Mutating an antibody Fv against DNA gyrase subunit A

Target, DNA gyrase subunit A from Micrococcaceae (residues unprefixed): MHESELQTKQEMMILEALVQAIDRREEVFDAIGSSENLDEANLRVSQLLGVGENCGRAVLDMQARRFTRDQRQILALHLEELRSKLSRAQ

Starting Fv (prefixes H: and L:, each chain numbered sequentially): VH: QVQLVQSGAEVKKPGASVKVSCKASGYTFTSYNMNWVRQAPGQGLEWMGNITPGNGNANYNEKFKNRVTMTRDTSTSTVYMELSSLRSEDTAVYYCARSGFVGFHYWGQGTLVTVSS VL: DIVMTQSPDSLAVSLGERATINCKSSQSLYLLVNDKNYLTWYQQKPGQPPKLLIYWASTRHSGVPDRFSGSGSGTDFTLTISSLQAEDVAVYYCQNGGIENSTFGGGTKVEIK

The two are predicted to dock like this:
């Protein structure tokens, strides 16, 4: 796998996790609120979203301001740009 | 107090397998992922993979994917790492390390595995 | 996989002087959306497992002395020991805290000159 394609795929995985977390924010915050600490919250959020541990960490580090509709749209548009880039990959 | 206690040193011949255990105490075993990291003599740290004890799912470094198996026994709060088809370059100290939100804060004492003819 | 490259392989520093350790990653560890660099530093003394020092490139872990500081962003990171103490003789490792495999740098051995 070409190094630039791997980096794009990794960035897509993060953005997918973040957009999913915003869309499922009530479930995400329920999982966080029922956790004793950040380590447990990371595991629960990762399992909830079906993502890897490092993507779960990105969700937990996400700034609350990212949950507005325009901020979600910015993330979603960026994700679509990356998907288009990969679909043109050789 | 969080403790990770590993099984003792092992000497193996090339082609054999080794299974290292890591017994956890002082925390809820199923709430944290467990990682395996090895260190060859005089060399750096090498991440081998991790396991989610609650469901038994493991993720492996591609380098080891065909030779490593990570399992756990929730009744004894123990994770296992088994490495097969051993070679002399697999001689190393093998560590278990518990995942944390910000990094690996808790480590086992290490298990020396020596692979020699 | 993200390759982590440390320099130098070893350095000798007089007591009370500054030690500087560099780490480069083959891919950016900066996540713009969270404004964080997912880079971790560890200290390892002979016969012991590694000890976590710095996370998010520049945040000291609880109990780590003020003389340890981390800096850098993207692909280039630095661990600085502002005034080397005898107990700081160790090997230091950087680690990518990225999305996949948690790869480590090759290590930097710090000795007293």
């Amino acid at each position: 796998m070409h190094e630039s394609e791997l980096q794009t795929k990794q960035e897509m995985m993060i953005l997918e996790a973040l957009v999913q977390a915003i869309d499922r924010r009530e479930e995400v915050f329920d999982a966080i609120g029922s956790s004793e600490n950040l380590d447990e919250a990371n595991l629960r959020v990762s399992q909830l979203l079906g993502v890897g541990e490092n993507c779960g960490r990105a969700v937990l580090d996400m700034q609350a301001r990212r949950f507005t509709r325009d901020q979600r749209q910015i993330l979603a548009l960026h994700l679509e740009e990356l998907r288009s880039k990969l679909s043109r990959a050789q | 107090q969080v403790q990770l206690v590993q099984s003792g040193a092992e000497v193996k011949k090339p082609g054999a397998s080794v299974k290292v255990s890591c017994k956890a105490s002082g925390y809820t075993f199923t709430s944290y992922n467990m990682n395996w990291v090895r260190q060859a003599p005089g060399q750096g740290l090498e991440w081998m993979g991790n396991i989610t004890p609650g469901n038994g799912n493991a993720n492996y470094n591609e380098k080891f994917k065909n030779r490593v198996t990570m399992t756990r026994d929730t009744s004894t709060s123990t994770v296992y790492m088994e490495l097969s088809s051993l070679r002399s370059e697999d001689t190393a100290v093998y560590y278990c390390a518990r995942s944390g939100f910000v990094g690996f804060h808790y480590w086992g004492q290490g298990t020396l595995v020596t692979v020699s003819s | 996989d993200i390759v982590m490259t440390q320099s130098p392989d070893s350095l000798a520093v007089s007591l009370g002087e500054r030690a500087t350790i560099n780490c480069k990653s083959s891919q950016s560890l900066y996540l713009l959306v969270n404004d964080k660099n997912y880079l971790t530093w560890y200290q390892q003394k002979p016969g012991q497992p590694p000890k976590l020092l710095i996370y998010w490139a520049s945040t000291r872990h609880s109990g780590v002395p003020d003389r340890f500081s981390g800096s850098g962003s993207g692909t280039d990171f630095t661990l600085t020991i502002s005034s080397l103490q005898a107990e700081d003789v160790a090997v230091y490792y950087c680690q990518n805290g990225g999305i996949e495999n948690s790869t480590f740098g090759g290590g930097t051995k710090v000795e007293i000159k």

All structures and binding outcomes described here were computed, not measured.

The first candidate combined H:Ser99→Lys, L:Asn34→Phe and L:Glu100→Trp, and it ranked worse than the starting design. Neither Fv could be placed reliably on the target, so no contacts explained the difference. The starting design remained the running best.

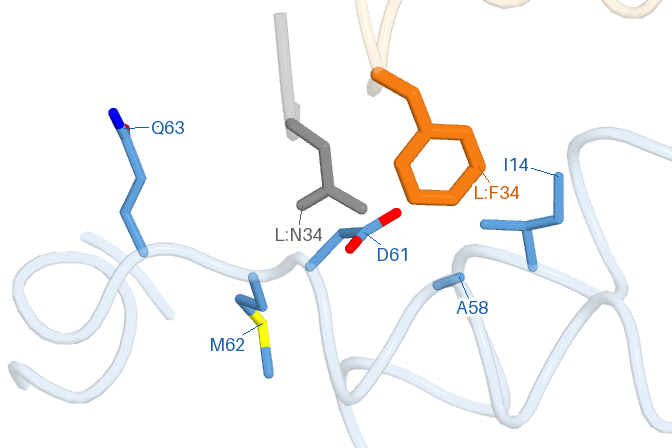
L:Asn34→Phe near target Ile14, Ala58, Asp61, Met62 and Gln63, with the old side chain gray, the new one orange and target residues blue. Throughout, dashed lines are the polar contacts of just the one model drawn; the text counts only contacts that most of the models share.

L:Tyr38→His, in CDR-L1, left the ranking about the same and was not kept. With the binding geometry still uncertain, this said little about which ring suited the position.

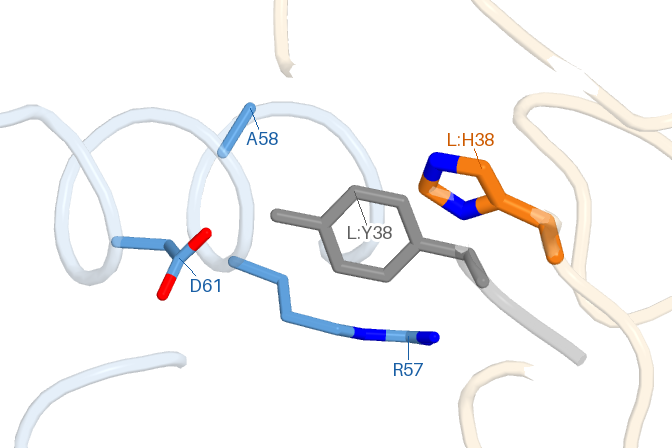
L:Tyr38→His with target Arg57, Ala58 and Asp61.

L:Ile99→Thr, in CDR-L3, was predicted to bind far better and became the running best. The Fv now had a credible position on the target, with L:Thr99 against Gln10. Threonine is branched like isoleucine but smaller and more polar, which may have suited a glutamine neighbour, although that contact hardly explained so large a gain.

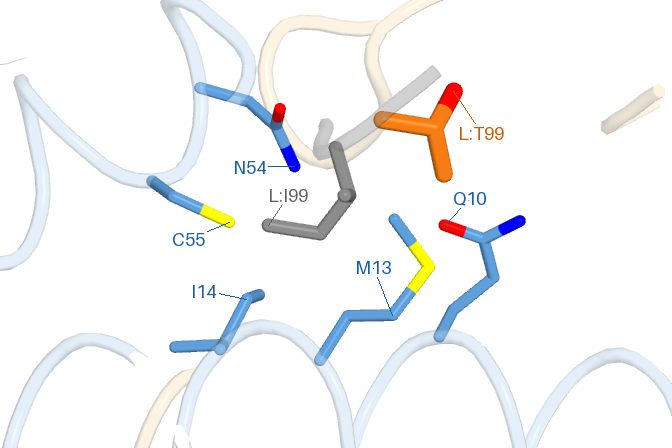
L:Ile99→Thr with target Gln10, Met13, Ile14 and Asn54.

L:Thr99→Ser was predicted to be tolerated, with no advantage. Without the methyl group, the residue only grazed Gln10 and Asn54, suggesting that being small and polar mattered more here than a snug fit. Threonine stayed.

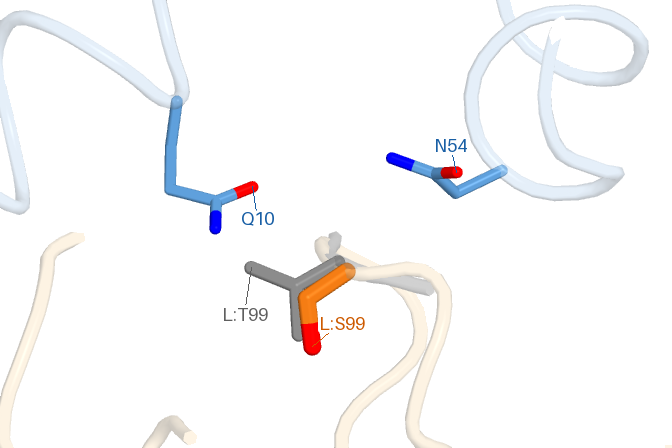
L:Thr99→Ser beside target Gln10 and Asn54.

Together, H:Arg98→Met, L:Tyr38→Ser and L:Gly97→Pro were predicted to be severely damaging. In the running best, H:Arg98 formed a salt bridge with Asp39, L:Tyr38 lay against Arg57 and Asp61 and hydrogen-bonded to the latter, and the L:Gly97 backbone bonded to Arg57. The mutant could no longer be placed reliably. Losing the charge, removing the ring or constraining the backbone with proline could each have contributed.

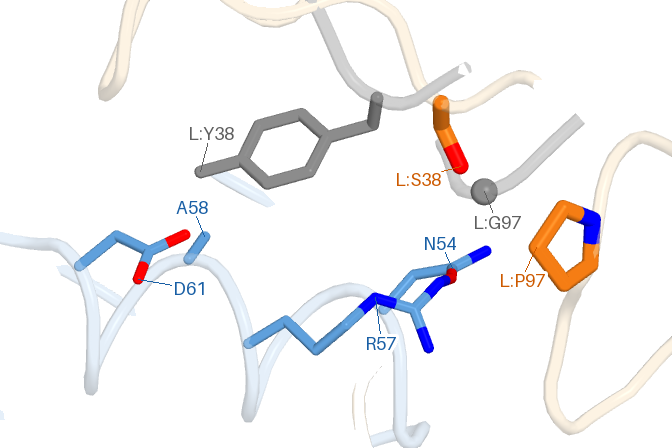
L:Tyr38→Ser and L:Gly97→Pro with target Asn54, Arg57, Ala58 and Asp61.

On its own, H:Ser99→Lys in CDR-H3 ranked worse. Serine had hydrogen-bonded to Glu53, whereas lysine bonded to Asn54 instead of pairing with that acid. L:Glu100 gained a bond to the Glu53 backbone, but H:Phe101 lost contact with Asn42. Lysine was perhaps too long to use its complementary charge.

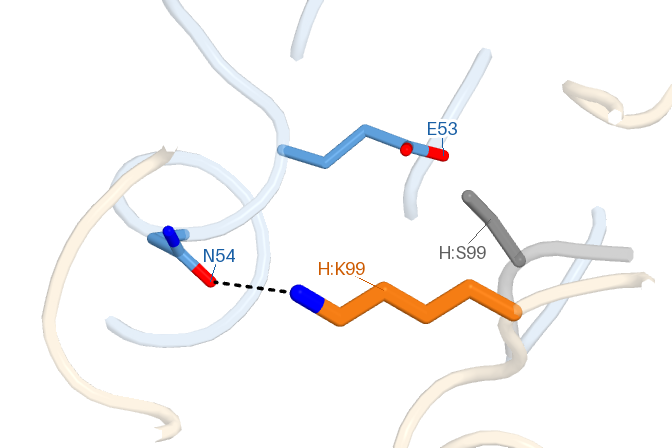
H:Ser99→Lys beside target Glu53 and Asn54.

A candidate carrying H:Phe101→Asn, L:Gly98→Phe and L:Thr99→Phe was expected to be a much weaker binder. H:Phe101 had spread over Leu38, Asp39, Asn42, Arg57, Leu60 and Asp61; asparagine kept the backbone bonds and the Leu38 contact and hydrogen-bonded to Asn42. Both new light-chain rings reached Ile14, while L:Gln27 left Leu6. A bulky hydrophobe in place of L:Thr99 was a plausible culprit, given the earlier isoleucine, but no mutation was isolated.

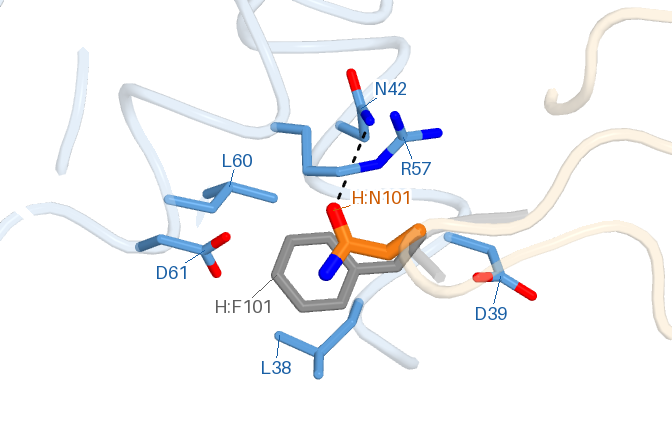
H:Phe101→Asn with target Leu38, Asp39, Asn42 and Arg57.

With L:Gly98→Tyr, the modelled interface improved greatly, and this became the running best. Glycine had offered only a backbone hydrogen bond to Asn54. Tyrosine kept it and laid its ring against Gln10 and Ile14, about a helical turn apart. Covering that surface probably outweighed the loss of a hydrogen bond from L:Trp56 to Asp61.

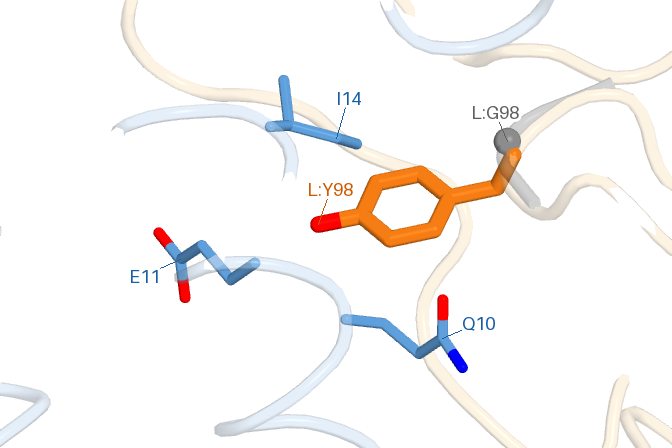
L:Gly98→Tyr beside target Gln10, Glu11 and Ile14.

The combination of H:Val102→Leu, L:Gly97→Leu and L:Glu100→Asn was predicted to bind better, and all three entered the running best. L:Leu97 retained the backbone bond to Arg57 and added packing against it, plausibly because arginine's long aliphatic stem suits a nonpolar neighbour. The H:Gly100 backbone also gained a bond to Arg57, while L:Lys36 left Asp61. H:Leu102, like valine, made no lasting contact, and L:Asn100, like glutamate, only skimmed the region around Gly52. The contacts pointed to L:Leu97, though removing a negative charge near Glu53 might also have helped.

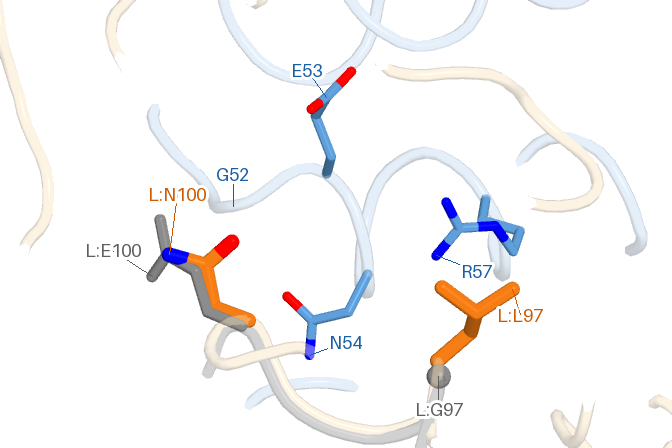
L:Gly97→Leu and L:Glu100→Asn with target Gly52, Glu53, Asn54 and Arg57.

L:Ser28→Tyr made no real difference to predicted binding and was not adopted. In CDR-L1, the ring rested on Gln7, which serine had only brushed, and L:Lys36 returned to Asp61. Neither addition appeared to be worth much.

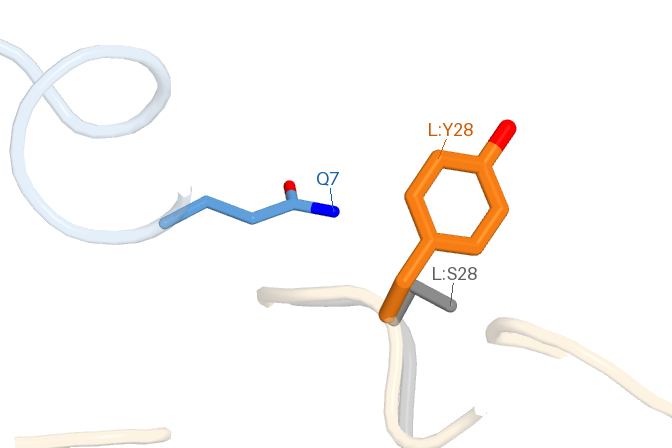
L:Ser28→Tyr beside target Gln7.

When H:Ser99→Gly, L:Ser28→Leu and L:Leu97→Gly were combined, the modelled interface deteriorated. The H:Ser99 bond to Glu53 disappeared, as did the L:Leu97 packing and the H:Gly100 bond at Arg57. L:Leu28 gained packing and a backbone bond with Gln7, which apparently could not compensate. Either glycine could have been responsible.

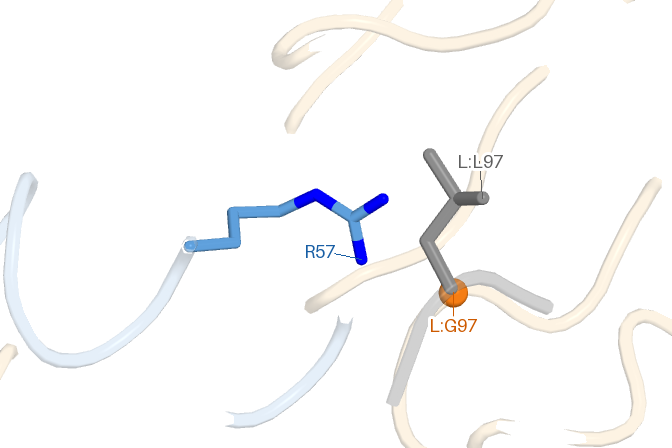
L:Leu97→Gly beside target Arg57.

L:Tyr98→Phe ranked about level with the running best, which kept its tyrosine. Phenylalanine lost the Gln10 contact but preserved the Ile14 packing and the backbone bond to Asn54. This suggested that the ring on hydrophobic Ile14 was the useful feature and the hydroxyl was dispensable.

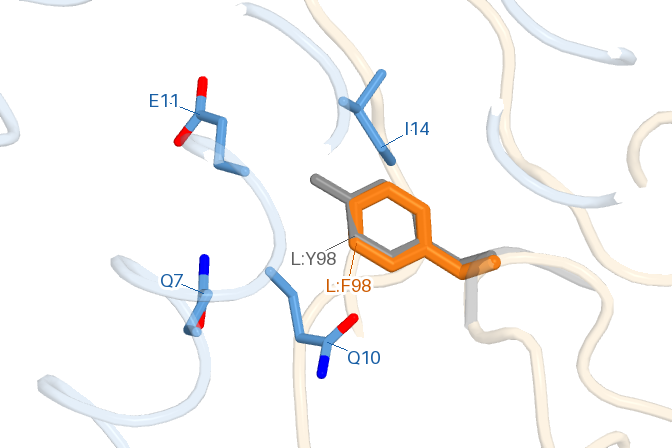
L:Tyr98→Phe with target Gln7, Gln10, Glu11 and Ile14.

H:Phe101→Gly was predicted to be tolerated, without a gain, and was not carried forward. The ring's packing against Leu38, Arg57, Leu60 and Asp61 vanished, but the backbone bonds to Asp39 and Arg57 survived, and H:Leu102 now met Leu38. Despite its broad footprint, the position seemed to work mainly through its backbone, perhaps with its neighbour covering for the missing ring.

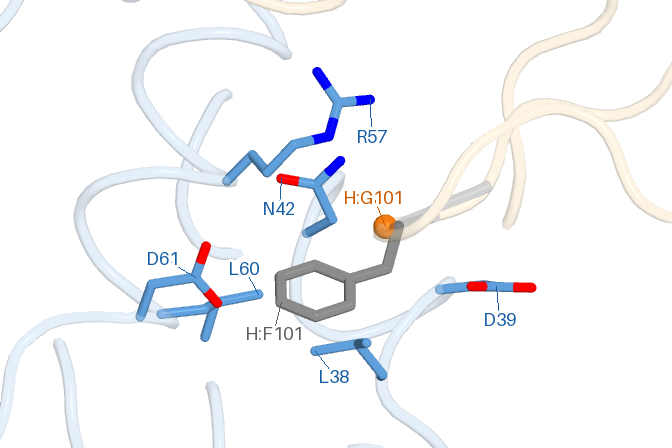
H:Phe101→Gly with target Leu38, Asp39, Arg57, Leu60 and Asp61.

After L:Val33→Phe in CDR-L1, the Fv was expected to bind about as well as before. Valine already touched Leu18, Arg66 and Leu75, with a backbone bond to Arg66. Phenylalanine kept all of this and reached Met62. A small hydrophobe appeared sufficient for this largely nonpolar patch, and valine stayed.

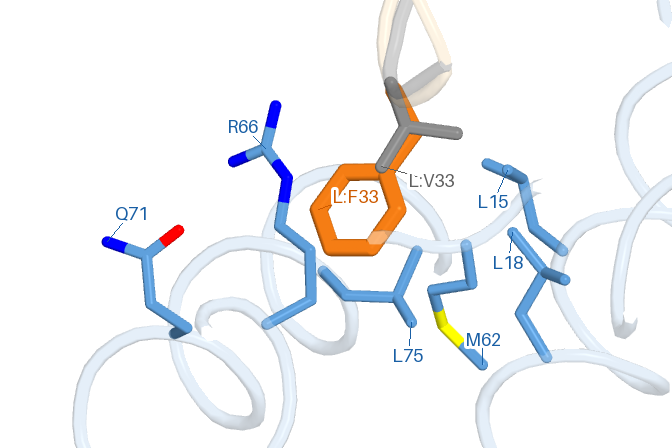
L:Val33→Phe with target Leu18, Met62, Arg66 and Leu75.

H:Tyr32→Thr, H:Phe101→Tyr and L:Tyr98→Trp together left the ranking essentially unchanged. In CDR-H1, threonine still touched Asp39 but gave up the Glu40 contact and the hydrogen bond to Asn37. H:Tyr101 added a hydrogen bond to Asp61, and L:Trp98 added contact with Glu11 and a backbone bond to Gln10. Elsewhere, H:Asn33 left Leu43, and L:Gln27 lost its Leu6 contact and Gln7 bond. Gains and losses may have cancelled, and none of the mutations was kept.

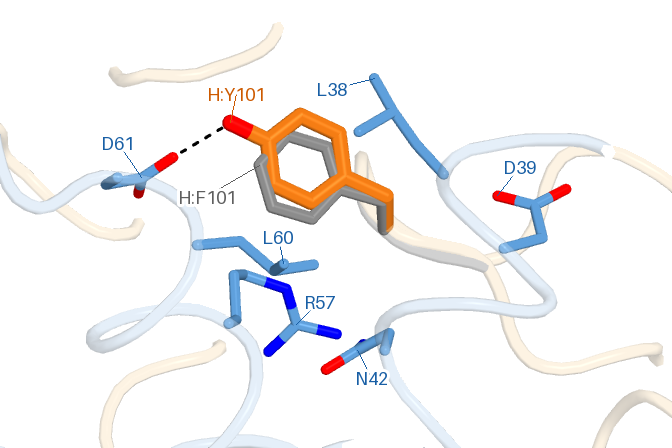
H:Phe101→Tyr with target Leu38, Asp39, Arg57, Leu60 and Asp61.

The candidate with H:Phe101→Asn, L:Asn34→Gln and L:Tyr38→Ile was predicted to bind far worse. H:Asn101 again kept the backbone bonds and Leu38 contact and bonded to Asn42, while L:Gln34 preserved the bond to the Ala58 backbone and the Asp61 contact. L:Ile38, however, lost Asp61 entirely and scarcely reached Arg57. Since the H:Phe101 ring had been dispensable, losing L:Tyr38 seemed the likeliest cause, although H:Asn101 had now appeared in two steep declines and could not be cleared.

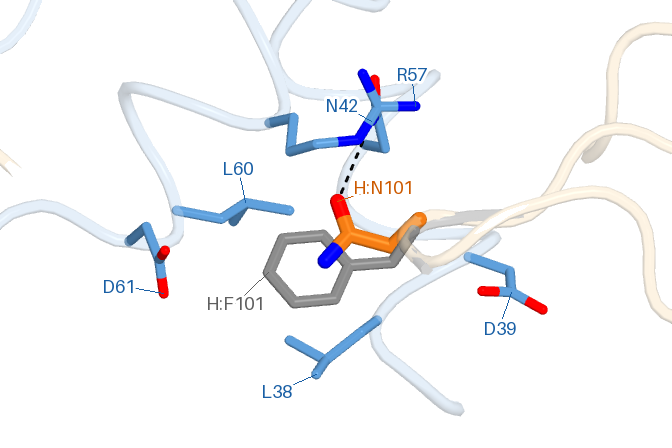
H:Phe101→Asn with target Leu38, Asp39, Asn42, Arg57, Leu60 and Asp61.

Combining L:Gln27→Ile, L:Leu31→Asp and L:Leu97→Trp was predicted to be damaging. L:Ile27 still lay against Leu6 and Gln7 but could not make glutamine's hydrogen bond to the Gln7 backbone. L:Asp31 replaced leucine's packing against Ile14 with a glancing contact, and a charge probably suited that hydrophobic neighbour poorly. L:Trp97 kept leucine's interactions with Arg57, yet H:Gly100 lost its bond there, and H:Phe101 and L:Trp56 stopped packing against Asp61. New contacts elsewhere, including an L:Asn34 bond to the Met62 backbone, apparently fell short, and the blame could not be assigned to one mutation.

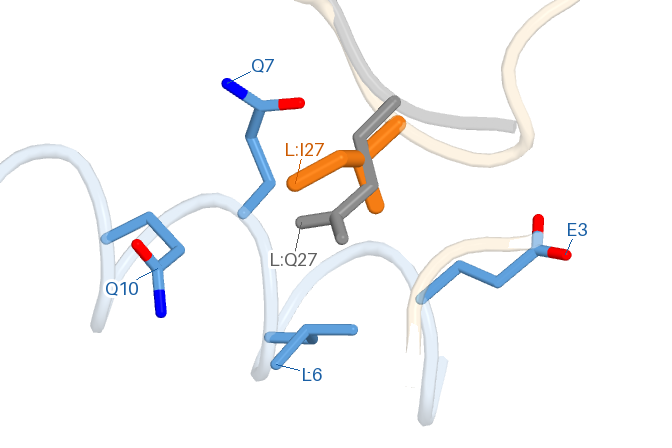
L:Gln27→Ile with target Glu3, Leu6, Gln7 and Gln10.

With L:Val33→Ile, L:Tyr38→Met and L:Leu97→Gly, the Fv was expected to be a weaker binder. L:Ile33 gained Ala58 and Met62 but lost Leu75 and the backbone bond to Arg66. L:Met38 still lay against Arg57 but no longer touched or bonded to Asp61, and L:Gly97 made only faint contact with Asn54 and Arg57. L:Gln27 also lost its Leu6 contact and Gln7 bond, while the L:Asn34 hydrogen bond moved from Ala58 to Asp61. A looser hold around Arg57 and Asp61 was a reasonable explanation, though these mutations were not separated.

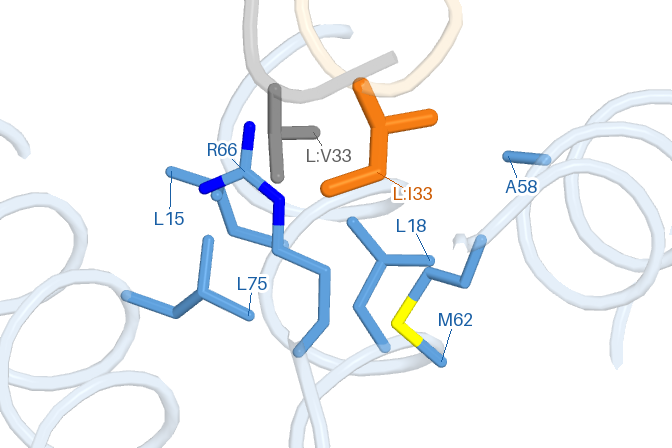
L:Val33→Ile with target Leu18, Ala58, Met62, Arg66 and Leu75.

The best design overall carried H:Val102→Leu, L:Gly97→Leu, L:Gly98→Tyr, L:Ile99→Thr and L:Glu100→Asn. It was predicted to bind far better than the starting Fv, with a confidently modelled interface.

Its sequence: VH: QVQLVQSGAEVKKPGASVKVSCKASGYTFTSYNMNWVRQAPGQGLEWMGNITPGNGNANYNEKFKNRVTMTRDTSTSTVYMELSSLRSEDTAVYYCARSGFLGFHYWGQGTLVTVSS VL: DIVMTQSPDSLAVSLGERATINCKSSQSLYLLVNDKNYLTWYQQKPGQPPKLLIYWASTRHSGVPDRFSGSGSGTDFTLTISSLQAEDVAVYYCQNLYTNNSTFGGGTKVEIK

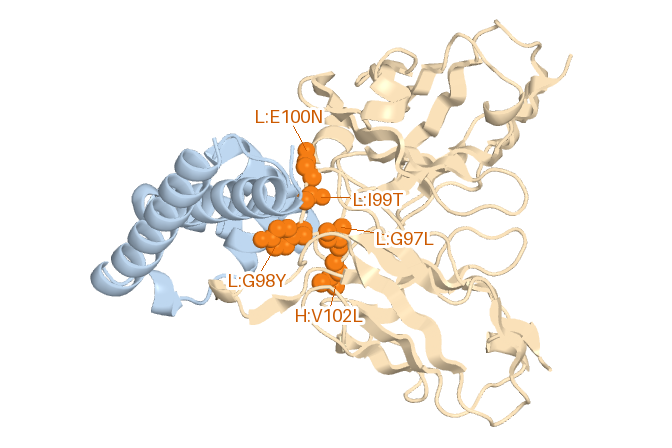
The whole final complex, with the target pale blue, the binder pale orange and the side chains that differ from the start as orange spheres.

The predictions favored a binder centred on target Arg57 and Asp61, reaching Gln10 and Ile14 with its light chain and the acidic Asp39 and Glu53 with its heavy chain. The clearest preferences, backed by single mutations, lay in CDR-L3: a small polar residue at L:99, threonine or serine, and an aromatic ring at L:98, tyrosine or phenylalanine, over Ile14. At H:99, a short serine bonding to Glu53 was preferred to lysine.

Combined mutations gave less direct support for tyrosine at L:38, spanning Arg57 and Asp61, leucine at L:97 against Arg57, arginine at H:98 opposite Asp39, a hydrophobe at L:31 beside Ile14, and glutamine at L:27 bonding to Gln7. H:101 appeared to need its backbone hydrogen bonds more than its ring, and extra bulk at L:28 or L:33 added contact without improving predicted binding.

The predictions argued against large hydrophobes at L:99 and lysine at H:99 and, more tentatively, against non-aromatic residues at L:38, a charge at L:31, asparagine at H:101, and glycine, proline or tryptophan in place of L:Leu97.